The target is COA90_02685, a UPF0301 protein from Pseudomonadota. Its binding site combines a helix, several loops and a small part of a strand.

Target sequence: MVTNSPSSLQHHFLIAMPALDNSIFHRSVVYVCEHDEQGAMGIIVNKPTKVMLKELLDHLEIDNPSSKPQSIPVLFGGPVHQDQGLVIHNHSDDNWRTSLTLSHNIALTTSTDILEKIGSEQGPKKSLVTLGYAGWDSGQLEQEIADNSWLIVEADDDIIFNTPADERWHAAAELLGFDINLMPDIVGHA

The starting design is an 87-residue minibinder: SKIKGYEFKDKYGNDVSIAILPKKGVAIASYDGKDLTADEIEKEMRKEIRKIMKELGLEEASVSLFYVDKDGRADQLDFEVYADEEQ

Backbone model:
Amino acid sequence: MVTNSPSSLQHHFLIAMPALDNSIFHRSVVYVCEHDEQGAMGIIVNKPTKVMLKELLDHLEIDNPSSKPQSIPVLFGGPVHQDQGLVIHNHSDDNWRTSLTLSHNIALTTSTDILEKIGSEQGPKKSLVTLGYAGWDSGQLEQEIADNSWLIVEADDDIIFNTPADERWHAAAELLGFDINLMPDIVGHA
Amino acid sequence: SKIKGYEFKDKYGNDVSIAILPKKGVAIASYDGKDLTADEIEKEMRKEIRKIMKELGLEEASVSLFYVDKDGRADQLDFEVYADEEQ
Repeated sequence: MVTNSPSSLQHHFLIAMPALDNSIFHRSVVYVCEHDEQGAMGIIVNKPTKVMLKELLDHLEIDNPSSKPQSIPVLFGGPVHQDQGLVIHNHSDDNWRTSLTLSHNIALTTSTDILEKIGSEQGPKKSLVTLGYAGWDSGQLEQEIADNSWLIVEADDDIIFNTPADERWHAAAELLGFDINLMPDIVGHA
Repeated sequence: SKIKGYEFKDKYGNDVSIAILPKKGVAIASYDGKDLTADEIEKEMRKEIRKIMKELGLEEASVSLFYVDKDGRADQLDFEVYADEEQ
């Protein structure tokens, strides 16, 4: 049996293990947005900041008539390009200018048009707003998995959108408690 | 009106990432500095952010800092920085 080709981890959680306790990824949950032979890109989904979406919108001079951005935190998505806003949201037929479908239920939008609508009937029903992301060079994520730095599980949109941020790590780990026998070799064990 | 992003290694060789929203006086930062205590990390980050604030003409900023200290503690610290503040 030849297993040299890695599986894509797009739409999976990476759950930080104790080997990452001495890093900014300590107790993090990363949602993998891209993973191929050239590397990976993911977003930390459980580290809110004190920056509220309203403050981000005001800074960007984006009009949004909803009051909800006053209470929506911006998340620390990772240390790379913290000046890059990223919105993880429920997938729909909307035509956001720069959007990537990640699953049946989830899309990633990086254009600012979505920010105008968050909290309104014309916007996504469910969203997370982040600044920055995590990146992995070619082979790097696979090596970190082989070193037991991450546990892996298919992402769950309820954890992303409906679970409090400080409970997301535990909730993602609980998926493994129910699914550990259903996730054979997702990390490509040799 | 854009978010101002800074990524560099400091004098200890530690990775620093800072994003500032100058119009709102808010910043998000990360510091992966396993050589330093939490107090030392805060002091170093205050220095770096103050330098940037002076460059941007910003008098005050609210900071969310994500860091790792020498004891392996990873945590979030929120604080205010003033451009003329002594450390």

The target's helix offers L56 and H59 beside the acidic E55 and D58, while the loops contribute N22 to H26, K47 to V51 and F76 to D83. Every structure and binding effect discussed here is inferred by computation, not measured. We compare each variant with the baseline, meaning the best design so far, and all substitutions are in the binder.

## V26->L with S64->D

Is binding preserved when V26->L and S64->D are made together? It is predicted to be preserved and improved, so this variant becomes the baseline.

On the binder's third strand, V26 touches target V51, and the longer leucine reaches E55 too. On the fourth, D64 keeps serine's hydrogen bond to the target's K50 backbone and also settles against T49 and K50. This broader fit plausibly outweighs a lost contact between binder I28 and target L131, though we cannot credit either substitution alone.

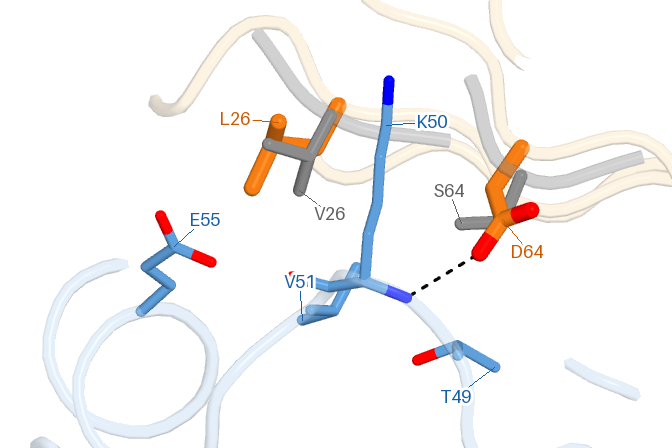
V26->L and S64->D, with old side chains gray, new ones orange, and target T49, K50, V51 and E55 blue. These views use one predicted model apiece and draw its polar contacts as dashes; the text counts only contacts that most of the models share.

## A74->Q

Would you call A74->Q a gain or a loss for binding? Seemingly a loss, by prediction, so alanine stays.

Both residues rest against target H26 from the binder's fifth strand, so the contacts do not explain the difference. Glutamine may bring bulk that finds no useful partner.

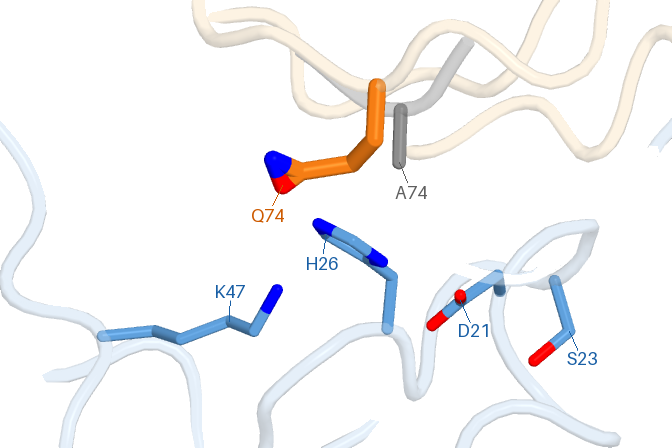
A74->Q beside target D21, S23, H26 and K47.

## K23->L with D64->S

Does a variant combining K23->L and D64->S gain or lose affinity? It loses a great deal of predicted affinity, and the baseline stands.

At binder loop position 23, leucine keeps the contact and backbone hydrogen bond with target H59, but cannot replace lysine's salt bridge to E61. Binder S64 retains its hydrogen bond while giving up the packing against target T49 and K50. Either loss could matter, and a new contact between binder I3 and target L60 apparently fails to compensate.

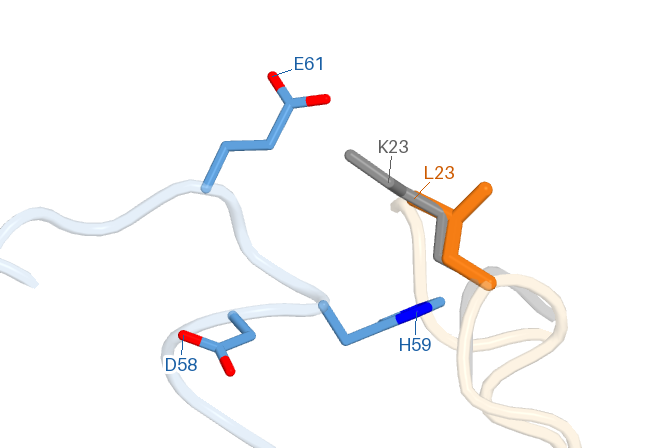
K23->L beside target D58, H59 and E61.

## G5->A

Is G5->A likely to hurt the interaction? No, it is expected to help, and alanine joins the baseline.

Glycine on the binder's first strand only grazes target D83, whereas alanine's methyl group rests against it. Binder K34 also picks up a contact with target N22. The benefit may come from filling a small gap, or from steadying the strand by removing a flexible glycine.

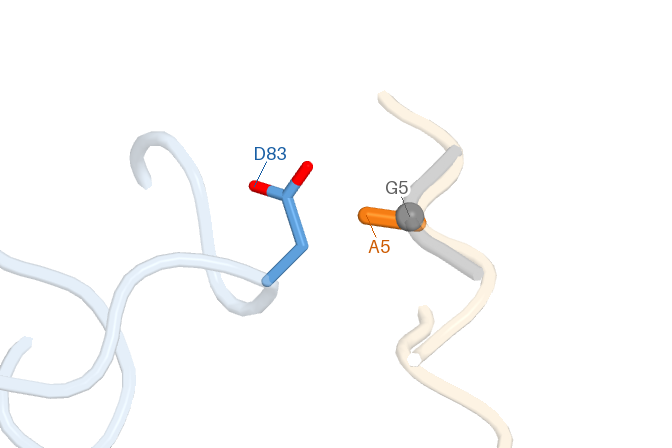
G5->A beside target D83.

## A74->S

We need a binder at least as good as the baseline. Does A74->S clear that bar? Yes, it roughly matches it in predicted binding, but without a gain it is not adopted.

Serine touches target H26 just as alanine does. Taken with the glutamine variant, this suggests that size matters more here than polarity.

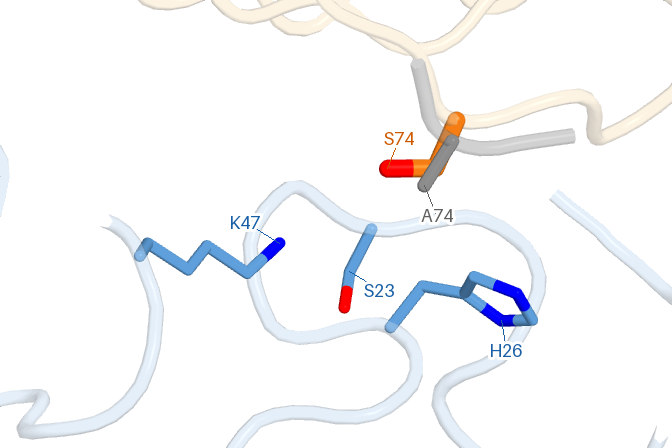
A74->S beside target S23, H26 and K47.

## I52->K

Is binding preserved in the I52->K variant? Modelled binding is preserved and improved, and we carry lysine forward.

Position 52 lies in the binder's helix, where neither residue keeps in contact with the target, so the interface offers no direct explanation. Lysine might suit the surrounding water better, or favorably shift the binder's overall charge.

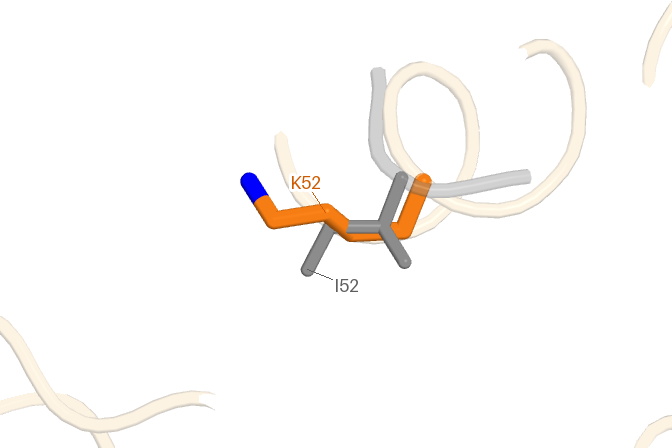
I52->K, with no target residue near enough to show.

## D64->S with Q76->R

In your view, is D64->S with Q76->R a gain or a loss? Seemingly neither: the prediction is a wash, and we keep the baseline.

Serine again gives up packing against target T49 and K50, and binder S30 loses touch with target I24. On the fifth strand, binder Q76 only brushes target P48 and T49, while arginine donates a hydrogen bond to the P48 backbone. That bond may offset the losses, or both substitutions may simply matter little.

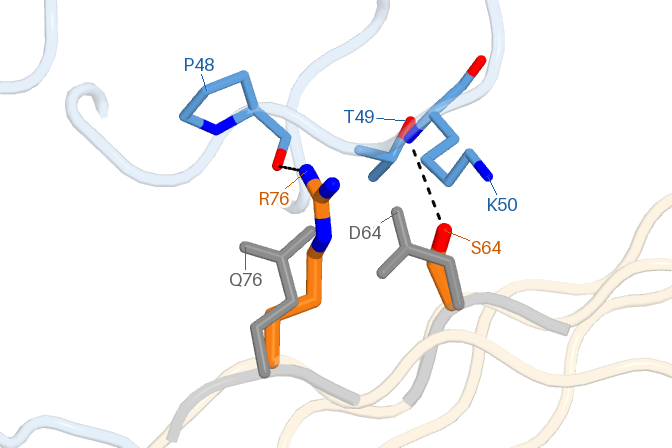
D64->S and Q76->R beside target P48, T49 and K50.

## E48->A

Does E48->A gain or lose affinity for the target? Neither; computed affinity is about unchanged, and glutamate remains.

This position in the binder's helix has no lasting target contact before or after, which fits the indifference to losing its charge.

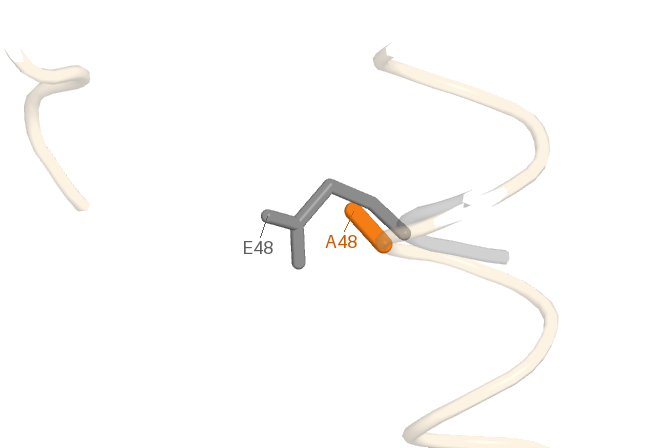
E48->A, with no target residue close enough to draw.

## S17->G

Would you expect S17->G to hurt the interaction? Yes, it is predicted to hurt badly, so we retain serine.

From the binder's second strand, S17 lies against target P79 and forms hydrogen bonds with the P79 backbone and with Q82. Glycine has no hydroxyl to offer and scarcely reaches Q82. Binder S30 gains a hydrogen bond to Q82, but that appears to be a poor replacement, and glycine may also loosen the strand.

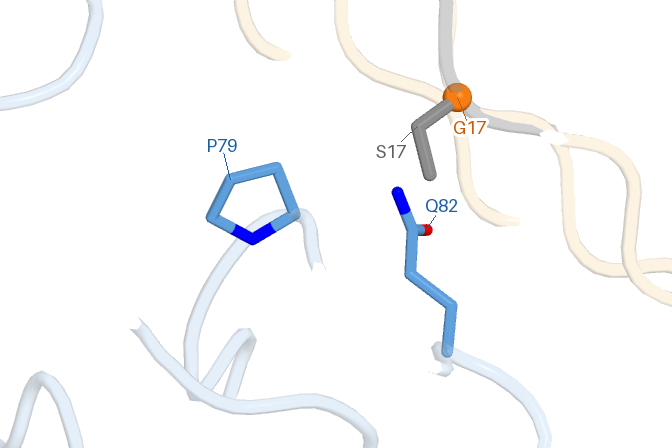
S17->G beside target P79 and Q82.

## K24->H

Suppose we must at least equal the baseline. Does K24->H manage that? No, its predicted binding falls far short, and lysine stays.

Both residues reach from a binder loop to target E55, D58 and H59, but only lysine forms a salt bridge with D58. Histidine is shorter and mostly neutral. Its binder neighbor K23 also loses the salt bridge to target E61. New hydrogen bonds, from the binder's I3 backbone to target H59 and from K23 to the target's D58 backbone, seem unable to replace the charge pairing.

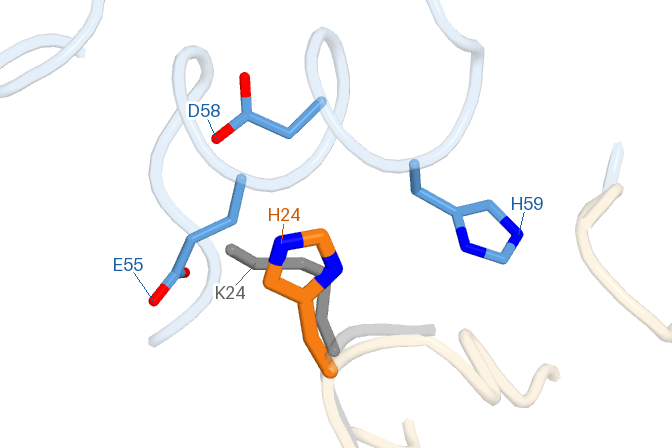
K24->H beside target E55, D58 and H59.

## A83->L

Is binding preserved with A83->L? Yes, it is essentially preserved in the prediction, and the baseline is unchanged.

In this loop near the binder's C terminus, neither residue steadily engages the target, so the extra hydrophobic surface presumably goes unused.

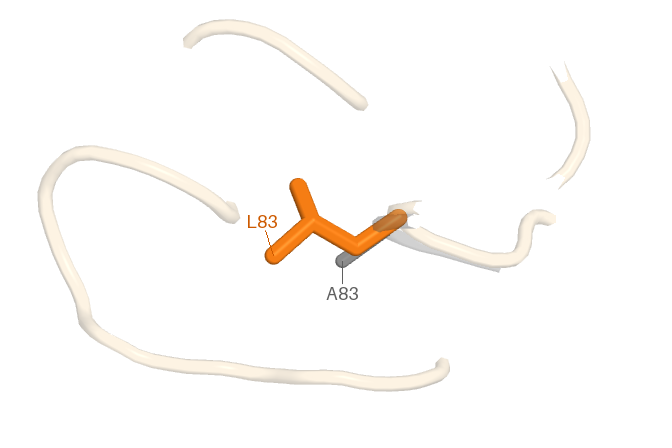
A83->L, with no target residue within drawing range.

## I28->N

Would you judge I28->N a gain or a loss? Seemingly a large loss of modelled binding, so isoleucine is kept.

On the binder's third strand, I28 nestles against target T49 and V51. Asparagine holds only T49, and binder D64 loses its own contact with that threonine. A polar amide is probably a poor partner for the nonpolar surface around V51.

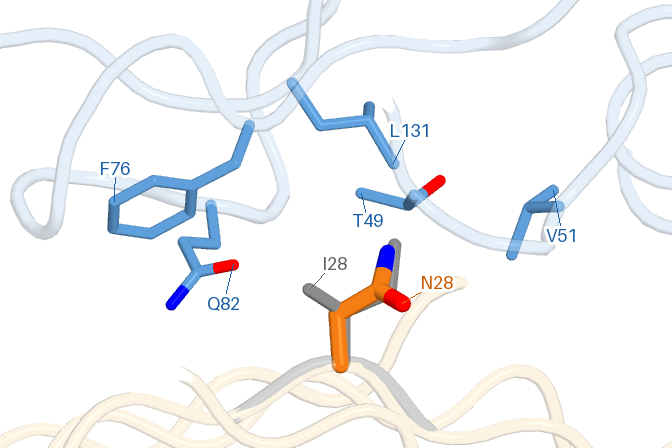
I28->N among target T49, V51, F76, Q82 and L131.

## S1->Q with D64->S

Does pairing S1->Q with D64->S gain or lose affinity? Predicted affinity drops sharply, and neither substitution is kept.

At the binder's N terminus, serine has no steady partner, whereas Q1 makes a backbone hydrogen bond to target H59, as binder I3 now does too. Binder S64 keeps its contact with target T49 and its bond to the K50 backbone, but no longer packs against K50. These modest changes do not explain so large a drop. Because D64->S was tolerated alongside Q76->R, we cannot simply blame it.

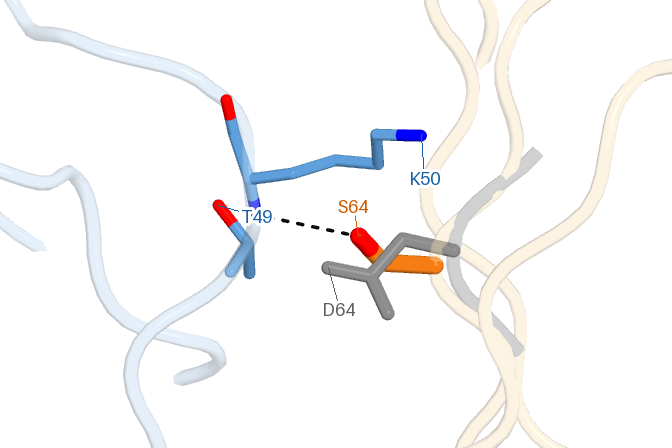
D64->S beside target T49 and K50.

## K70->N

Is K70->N likely to harm the interaction? No, it is expected to stay about the same, and the baseline holds.

Lysine in this binder loop only skims target N22, and asparagine has no persistent contact. There seems to be little here to lose.

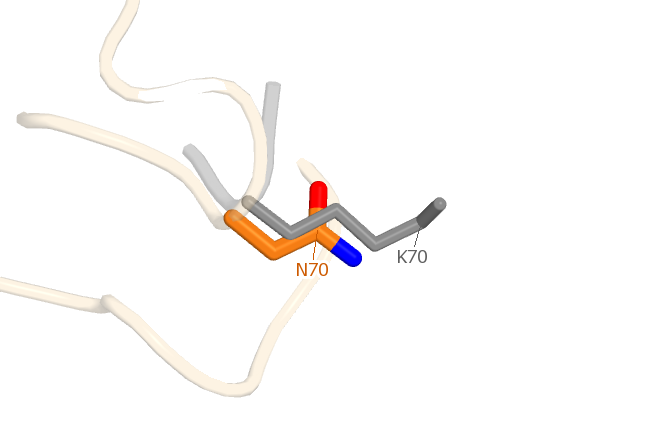
K70->N, with no target residue close enough to appear.

## S30->L

Our bar is still the baseline. Does S30->L clear it? No, computed binding falls far below it, so serine remains.

Both side chains meet target I24 and F76 from the binder's third strand, and binder V68 even gains a contact with I24. The contacts alone do not account for the result. Leucine looks suited to such hydrophobic neighbors, but it may crowd a space that fits serine.

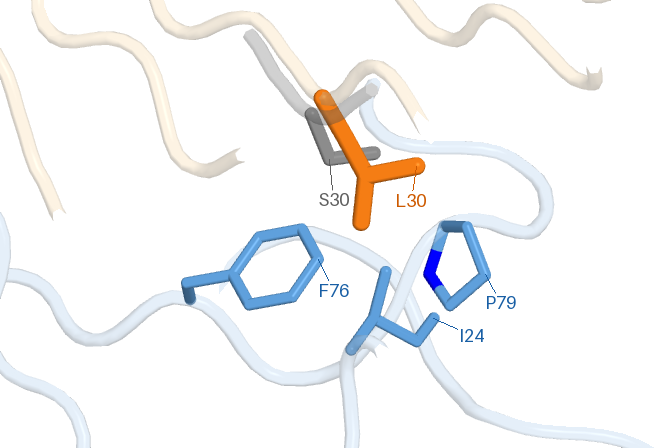
S30->L beside target I24, F76 and P79.

## I18->V

Does the I18->V variant preserve binding? Yes, predicted binding is essentially preserved, which leaves the baseline as it is.

On the binder's second strand, either residue makes only glancing contact with target Q82. Both are branched, hydrophobic and comfortable in strands, which probably makes the exchange easy.

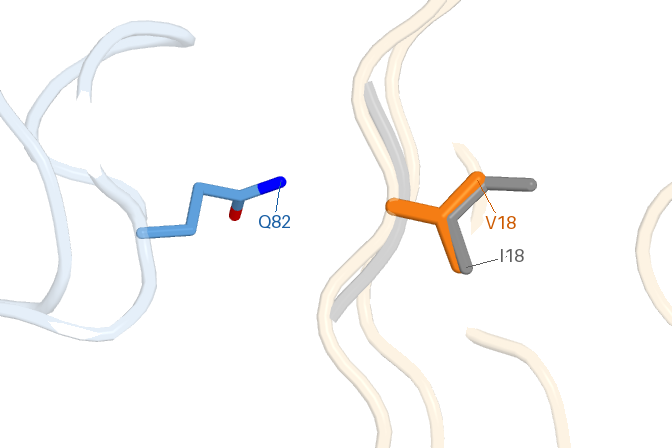
I18->V beside target Q82.

## L21->R

What do you make of L21->R, a gain or a loss? Seemingly a severe loss of predicted binding, and we keep leucine.

From the binder's second strand, L21 leans against L56 and H59 on the target's helix. The arginine variant cannot be placed reliably on the target, so its contacts are unknown. A long, charged side chain plausibly disrupts this hydrophobic fit.

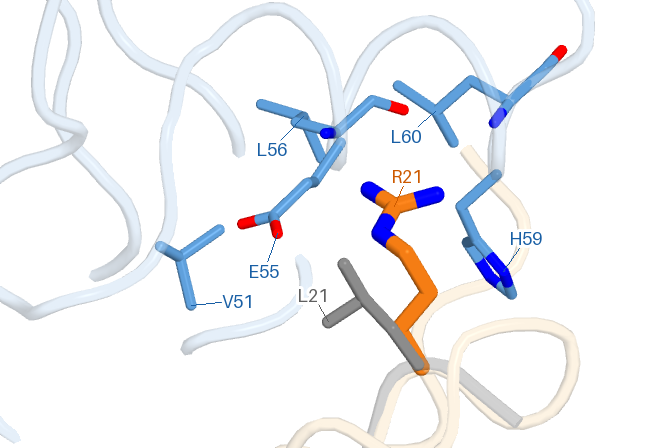
L21->R, laid onto the earlier design's pose, beside target V51, E55, L56, H59 and L60.

## A29->E

Do you think A29->E will hurt the interaction? Yes, it is predicted to do considerable harm, and alanine stays.

Alanine on the binder's third strand hardly touches target Q82, and glutamate has no steady target partner, although binder D32 gains a contact with target S23. These contacts leave the loss unexplained. Since strand side chains alternate sides and positions 28 and 30 face the target, glutamate may be pushing a charge into the binder's own core.

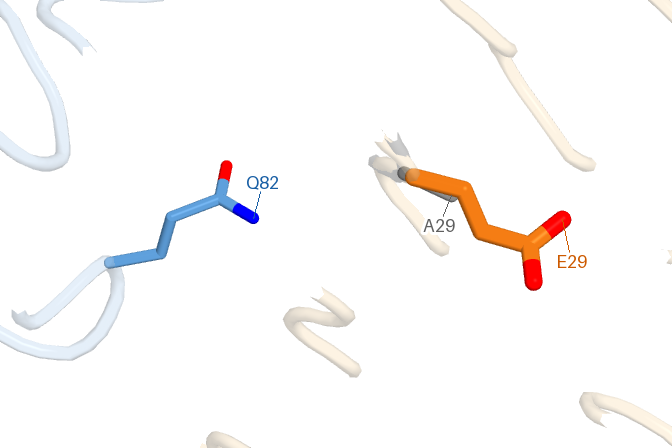
A29->E near target Q82.

## What this target wants

The best design carries G5->A, V26->L, I52->K and S64->D. It is predicted to bind far better than the start, with a confidently modelled interface.

Final sequence: SKIKAYEFKDKYGNDVSIAILPKKGLAIASYDGKDLTADEIEKEMRKEIRKKMKELGLEEASVDLFYVDKDGRADQLDFEVYADEEQ

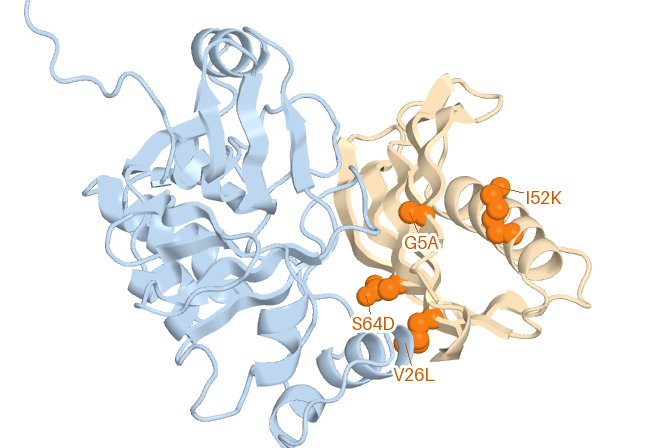
The whole final complex, with the target pale blue, the binder pale orange, and side chains that differ from the start as orange spheres.

The predictions favor a binder sheet with hydrophobic side chains at L21, against target L56 and H59, and at I28, against target T49 and V51. Binder F66 extends that surface to target K47, T49 and F76, though it is untested. Binder L26 and D64 are favored as a pair, broadening contact with target E55, T49 and K50.

Around this surface, the predictions favor specific polar partners. Binder S17 supplies a small hydroxyl for target P79 and Q82, and K24 a positive charge for target D58. Binder K23 does likewise for target E61, although its contribution is not isolated.

Small residues are preferred elsewhere in the binder: alanine over glycine at 5, serine over leucine at 30, and alanine or serine over glutamine at 74. Away from the interface, lysine is favored at 52 for uncertain reasons, while the substitutions tried at 18, 48, 70 and 83 make little difference. The predictions argue against introducing charge at 21 or 29, making 28 polar, adding much bulk at 30 or 74, or removing the hydrogen bonds of S17 and the salt bridges of the lysine loop.